# Fitting a helical minibinder to a DUF488 protein

A tryptophan in a surface loop marks the binding site on our target, a DUF488 domain-containing protein from Clostridia. Other aromatic rings share the site, along with several arginines and lysines.

Target sequence: MVYLQSFFSEPRATPYSVARWQPRGYRYPELRVLAPLLPDGRPIKRVSPDKYLDLYAGALASRWQDVKKTVSWLKKVDAALCCWCNPERQKGYEKLFCHTILIGFLLEEAGVPVVYLDGREKPVWDEADRARFLKILRAEVLKRQ

Starting minibinder: QPLTEKIIDKVAEIIFERLGIEYGLSEDEFLNYYEAVEKGNPVAMADVRQHVQEYLEAEGLTGKYKAEDVTLEEAKKIAEKAFELFLEYLQ

Modelled complex:
Amino acid sequence: MVYLQSFFSEPRATPYSVARWQPRGYRYPELRVLAPLLPDGRPIKRVSPDKYLDLYAGALASRWQDVKKTVSWLKKVDAALCCWCNPERQKGYEKLFCHTILIGFLLEEAGVPVVYLDGREKPVWDEADRARFLKILRAEVLKRQ
Amino acid sequence: QPLTEKIIDKVAEIIFERLGIEYGLSEDEFLNYYEAVEKGNPVAMADVRQHVQEYLEAEGLTGKYKAEDVTLEEAKKIAEKAFELFLEYLQ
Repeated sequence: MVYLQSFFSEPRATPYSVARWQPRGYRYPELRVLAPLLPDGRPIKRVSPDKYLDLYAGALASRWQDVKKTVSWLKKVDAALCCWCNPERQKGYEKLFCHTILIGFLLEEAGVPVVYLDGREKPVWDEADRARFLKILRAEVLKRQ
Repeated sequence: QPLTEKIIDKVAEIIFERLGIEYGLSEDEFLNYYEAVEKGNPVAMADVRQHVQEYLEAEGLTGKYKAEDVTLEEAKKIAEKAFELFLEYLQ
């Protein structure tokens, strides 16, 4: 069972950071392969939900062997995947989004049970976006074979 | 011993620069951090205290102040000032 949540909520299972950076002084183990980083290690900018989705799919594809290993391991454990976001808040941003939602789509496709927490229950990405994310990911992985 | 206003201001600048500029947190992410500090969330409080510790070490003040003794009220003040700096930066 994988929980997708904020650093600032009670961890529902053993916590891991999937952020680019985590809070100091209280460090969780890191799953950096799932962090929102371009292949060259630079952060993926939050320009728009659609562009962010495309860039994250490409980033995962660029390191797909390590992503596969991490997904296989997540099938066997209970884990809380944590980042800074709390999309439940609507103030300041009209369409909140977090890469943990896209991690959720990947894990569910792999048959991993997922719980979306801290505003991730009603994501900005709908079923068409989910299908598009998985399609892009598959296509980019095939290009790299 | 209570933190001076100077220490509070300097640590707030450091947190703003780290979270707002180096980490590139969005306004919503930074606000979530600030609100977590206000609630005394253990992860958020540990972050503030670690930033205080690093400043105290850099300034040679560890003989006079202890980061572990930073109160919720002091941490809230630091986080509020850091978020105010971030809002100003966004304008």

All structures and binding effects here are inferred by computation, not observed. Each design adds mutations to the parent, the best binder so far. Mutated residues always belong to the binder, and their contact partners to the target.

## 1. Leucine 25 to histidine, valine 43 to threonine

Leu25, in a loop, rests on the target's Trp84, while Val43 in helix 3 meets Phe8, Pro23 and Tyr26. Swapped into the parent, these mutations sharply impair predicted binding. No reliable binding arrangement emerges, perhaps because both put polar groups against aromatic surfaces.

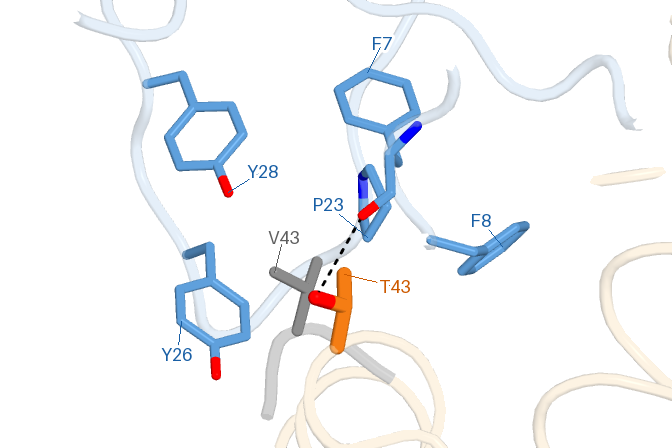
Valine 43 (gray) to threonine (orange), with target residues including Phe8, Pro23 and Tyr26 in blue. Dashes in these pictures mark polar contacts in a single prediction; the text goes by what most predictions agree on, which may be fewer bonds.

## 2. Glutamate 27 to arginine, alanine 44 to tyrosine

Glu27 in helix 2 has no steady partner, and Ala44 in helix 3 touches Phe8. For modelled binding, the pair is very harmful. The binder cannot be placed with confidence; tyrosine may be too large for the space beside Phe8.

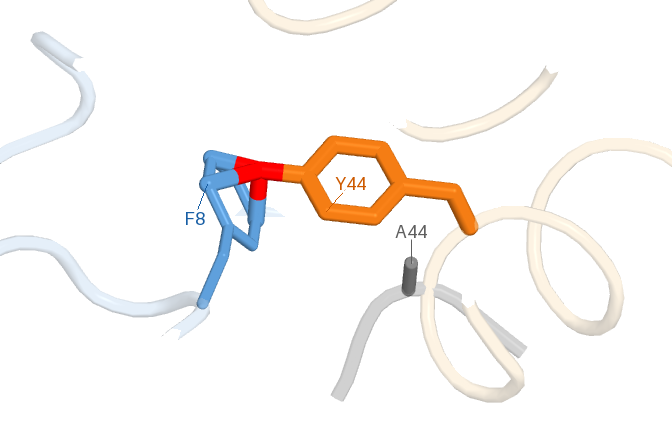
Alanine 44 to tyrosine, with target Phe8.

## 3. Glycine 24 to glutamate, serine 26 to threonine

In the loop after helix 1, Gly24 grazes Arg20 and Ser26 hydrogen-bonds to Arg46. The model suggests that the mutations leave affinity higher than before, and this design becomes the parent. Glu24 forms a salt bridge with Lys45, while Thr26 leans on Arg46 without the hydrogen bond. The new charge pair is a plausible cause, though neither mutation is tested alone.

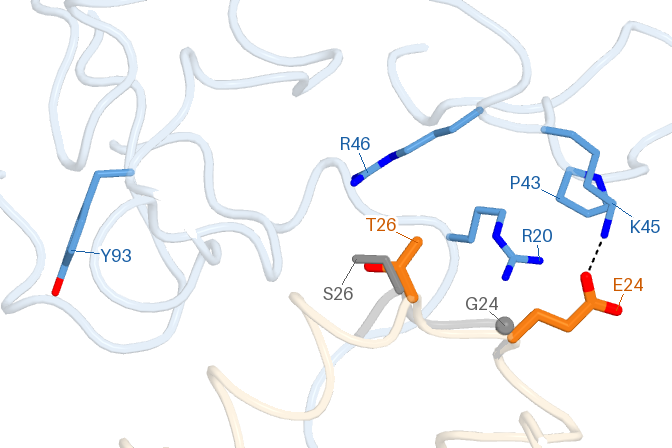
Glycine 24 to glutamate and serine 26 to threonine, with target Arg20, Lys45 and Arg46.

## 4. Tyrosine 23 to isoleucine, asparagine 41 to methionine

Tyr23 in helix 1 lies against Trp21 and Trp84, its backbone hydrogen-bonded to Arg20. Loop residue Asn41 touches Phe8 and hydrogen-bonds to its backbone. Once both mutations are in, expected affinity is much lower. The complex becomes uncertain, possibly because an aromatic ring and a hydrogen-bonding amide disappear together.

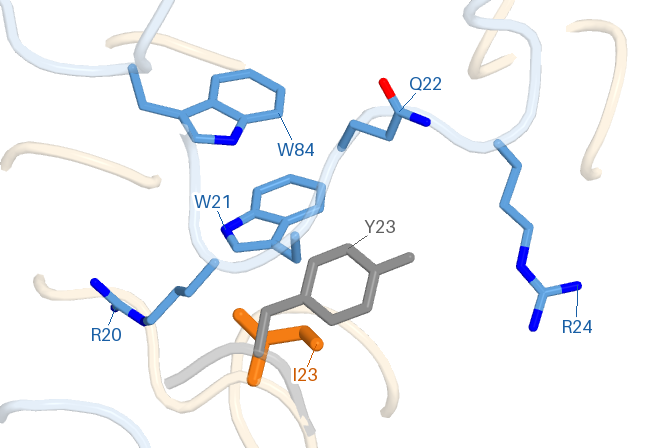
Tyrosine 23 to isoleucine, with target Arg20, Trp21 and Trp84.

## 5. Tyrosine 23 to phenylalanine, glutamate 35 to asparagine

Tyr23 contacts both target tryptophans, and Glu35 in helix 2 forms a salt bridge with Arg89. Predicted binding deteriorates versus the parent. Phe23 keeps Trp21 and the backbone bond but loses Trp84, and neutral Asn35 finds no lasting partner. Either loss could be responsible.

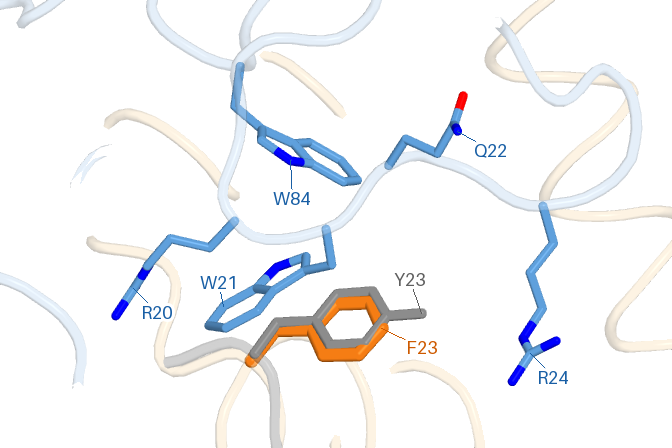
Tyrosine 23 to phenylalanine, with target Trp21 and Trp84.

## 6. Alanine 36 to valine, lysine 39 to tyrosine

In helix 2, Ala36 sits against Phe8 and Lys39 pairs with Glu88. Introduced into the parent, the mutations greatly weaken computed binding. Val36 still meets Phe8, but Tyr39 makes no steady contact. Elsewhere, binder Glu29 loses Arg46, Leu31 loses Arg89, and Asn32 loses its bond to the Trp84 backbone. Added bulk or the missing salt bridge may unsettle the helix.

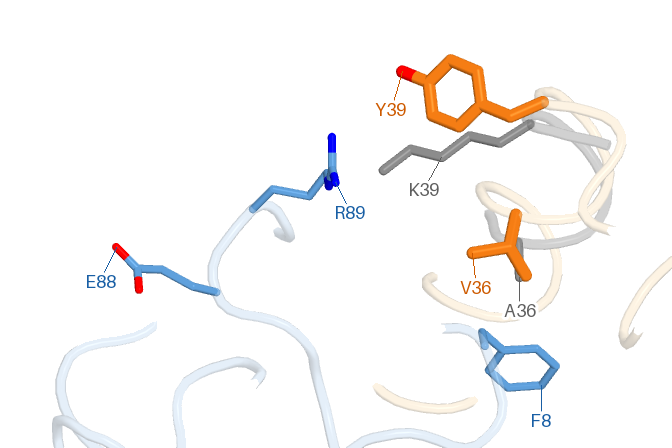
Alanine 36 to valine and lysine 39 to tyrosine, with target Phe8, Glu88 and Arg89.

## 7. Arginine 18 to tyrosine, tyrosine 23 to methionine

Arg18 in helix 1 lies against the like-charged Arg24, and Tyr23 spans the tryptophans. These mutations are predicted to harm binding. Tyr18 touches Arg24 without the repulsion and Met23 retains both tryptophans, so local contacts do not explain the decline. Farther away, binder Thr26 and Leu31 lose Arg46 and Arg89, respectively.

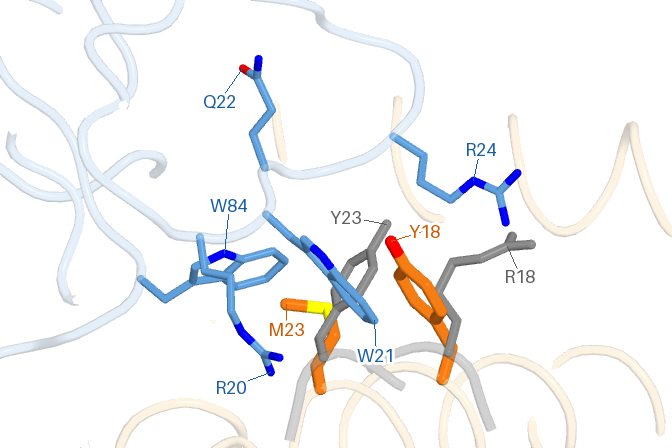
Arginine 18 to tyrosine and tyrosine 23 to methionine, with target Trp21, Arg24 and Trp84.

## 8. Glutamate 35 to proline, glutamate 54 to leucine

Glu35 forms a salt bridge with Arg89, as does Glu54 in helix 3 with Arg24. The model puts affinity far lower than before. It finds no dependable placement, plausibly because both charges are gone and proline tends to disrupt helices.

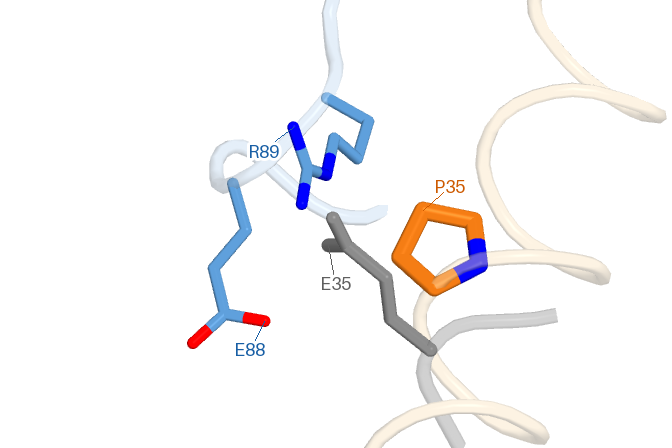
Glutamate 35 to proline, with target Glu88 and Arg89.

## 9. Tyrosine 23 to valine, threonine 26 to glutamate

Tyr23 touches Trp21 and Trp84, while Thr26 rests on Arg46. With both mutations in place, expected affinity is lower. Val23 keeps Trp21 but loses Trp84, and Glu26 touches Arg46 without a salt bridge. Binder Asp28 gains that bridge and Glu54 settles against Arg24, but these gains may not offset the lost ring.

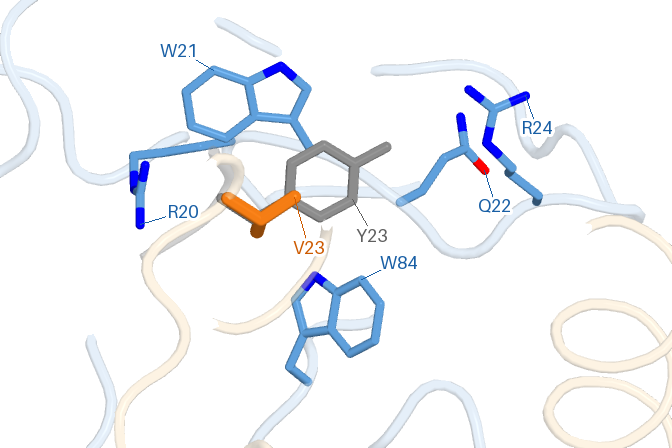
Tyrosine 23 to valine, with target Trp21 and Trp84.

## 10. Glutamate 24 to glycine, histidine 51 to asparagine

Glu24 pairs with Lys45, and His51 in helix 3 lies along the target's Arg24. Modelled binding deteriorates steeply versus the parent. Gly24 has no steady partner and Asn51 only brushes Arg24, so both probably give up useful contacts.

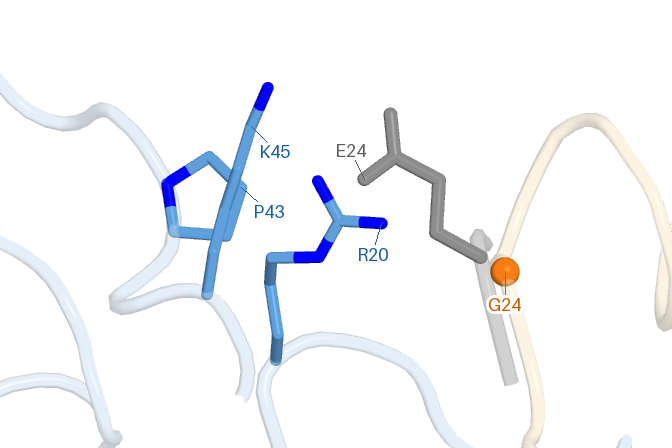
Glutamate 24 to glycine, with target Arg20, Pro43 and Lys45.

## 11. Glutamate 24 to aspartate, leucine 25 to arginine

Glu24 reaches Lys45, and its neighbour Leu25 covers part of Trp84. Swapped into the parent, the pair severely impairs predicted binding. The binder's position is unresolved. Aspartate may be too short for the bridge, and arginine brings charge to a hydrophobic contact.

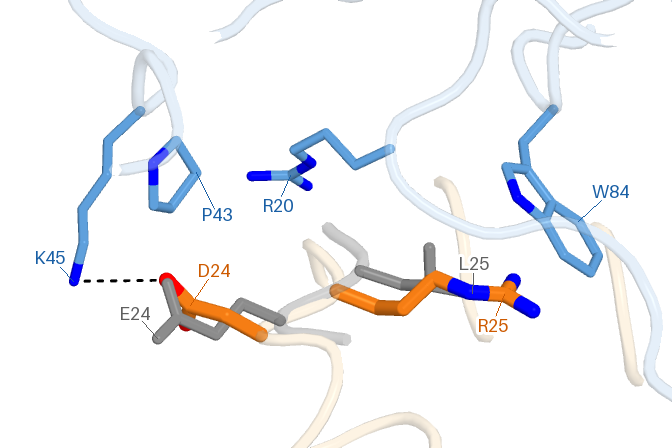
Glutamate 24 to aspartate and leucine 25 to arginine, with target Lys45 and Trp84.

## 12. Tyrosine 23 to glutamate, asparagine 32 to phenylalanine

Tyr23 meets the tryptophans; Asn32 in helix 2 touches Phe8 and Asn86 and hydrogen-bonds to the Trp84 backbone. For computed binding, the mutations are very harmful. Yet Glu23 hydrogen-bonds to Trp84 and the Trp21 backbone, and Phe32 contacts Ser6, Phe8, Cys85, Asn86 and Pro87. These contacts may not repay placing a charge among rings and losing asparagine's hydrogen bond.

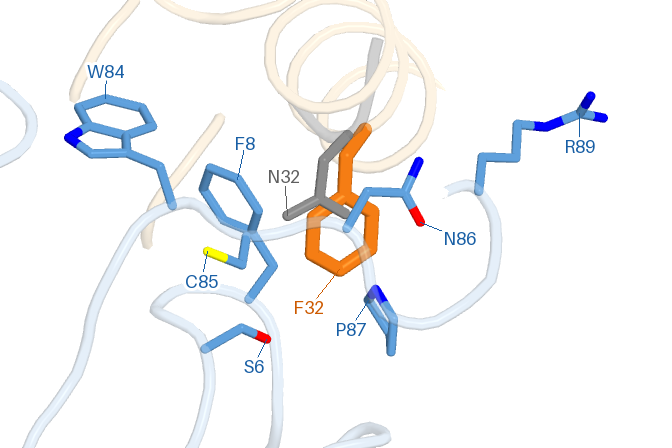
Asparagine 32 to phenylalanine, with target Ser6, Phe8, Trp84 and Asn86.

## 13. Glutamate 17 to lysine, proline 42 to lysine

Glu17 in helix 1 has no steady partner, and Pro42 in helix 3 skims Tyr26. The model suggests higher affinity than before, making this design the parent. Lys42 lies against Tyr26 and hydrogen-bonds to it, while Lys17 remains unengaged. Lysine's long hydrocarbon stem and polar tip likely suit tyrosine, although an indirect contribution from Lys17 remains possible.

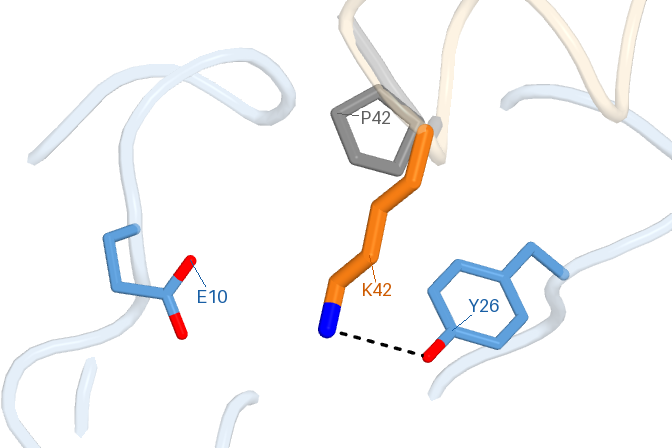
Proline 42 to lysine, with target Glu10 and Tyr26.

## 14. Tyrosine 23 to glutamate, valine 43 to isoleucine

Tyr23 contacts Arg20 and the tryptophans, and Val43 nestles among Phe8, Pro23 and Tyr26. Once these mutations are in, predicted affinity is much lower. Ile43 keeps the same partners, but Glu23 retains only Trp21, while binder Tyr33 picks up Trp84. The missing ring is a likely cost, though isoleucine could also crowd its surroundings.

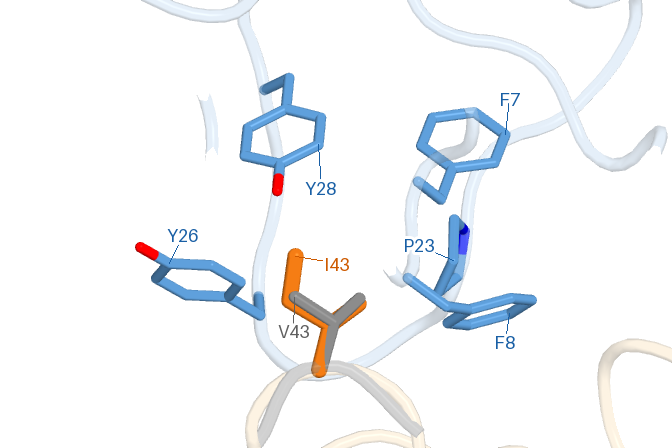
Valine 43 to isoleucine, with target Phe8, Pro23 and Tyr26.

## 15. Alanine 46 to glycine, aspartate 47 to tryptophan

In helix 3, Ala46 lightly contacts Arg24, Gly25 and Tyr26, while Asp47 touches Pro23 and hydrogen-bonds to the Arg24 backbone. Computed binding falls far below the parent's. No trustworthy complex results. Glycine may loosen the helix, and bulky tryptophan cannot accept hydrogen bonds as aspartate's side chain does.

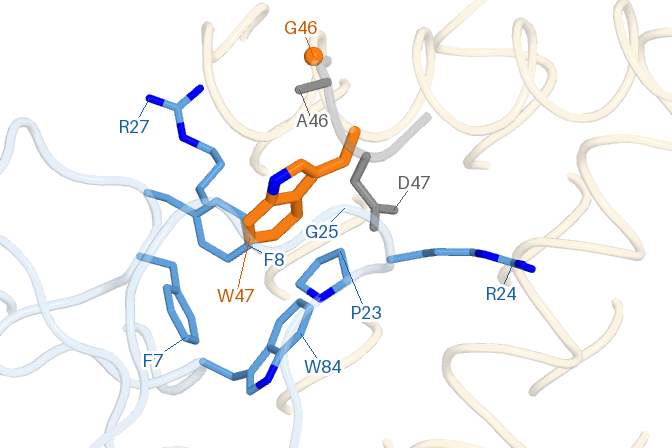
Alanine 46 to glycine and aspartate 47 to tryptophan, with target Pro23, Arg24 and Gly25.

## 16. Tyrosine 23 to glutamate, asparagine 41 to methionine

Tyr23 rests on both tryptophans, and Asn41 bonds to the Phe8 backbone. Placed in the parent, the mutations strongly impair predicted binding. Glu23 scarcely reaches Arg20 and Trp21, and Met41 touches Phe8 without the hydrogen bond. The binder shifts: Leu19 and Leu25 leave Trp84, Leu25 and Tyr33 meet Trp21, and Glu29 trades Arg46 for Arg20. One or both original residues probably help hold it in position.

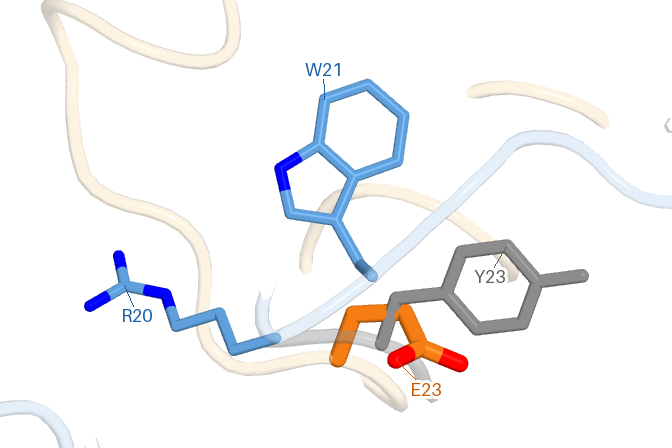
Tyrosine 23 to glutamate, with the parent overlaid on the new pose beside target Arg20 and Trp21.

## What this target wants

Design 13 is the best overall, with predicted binding far better than the start. It carries glycine 24 to glutamate, serine 26 to threonine, glutamate 17 to lysine and proline 42 to lysine.

Final sequence: QPLTEKIIDKVAEIIFKRLGIEYELTEDEFLNYYEAVEKGNKVAMADVRQHVQEYLEAEGLTGKYKAEDVTLEEAKKIAEKAFELFLEYLQ

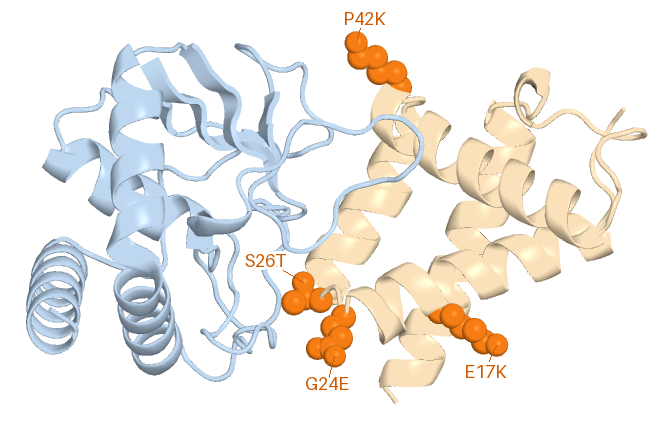
The final complex, with the target pale blue, the binder pale orange and side chains that differ from the start as orange spheres.

The predictions favor hydrophobic cover for the target's rings: binder Leu19, Tyr23 and Leu25 around Trp84, and Tyr33 with compact Ala36, Val43 and Ala44 around Phe8. They also favor short polar side chains, Asn32, Asn41 and Asp47, that hydrogen-bond to the target's backbone, and the long Lys42 against Tyr26. Around this core, acidic side chains complement the basic surface: binder Glu24, Glu27, Glu29, Glu35 and Glu54 pair with target Lys45, Lys91, Arg46, Arg89 and Arg24, respectively.

Because mutations come in pairs, lessons about single positions remain inferences. With that caution, the predictions argue against replacing Tyr23, making positions 25 or 43 polar, enlarging the small residues beside Phe8, removing the hydrogen-bonding or salt-bridging side chains, and putting proline or glycine within the contacting helices.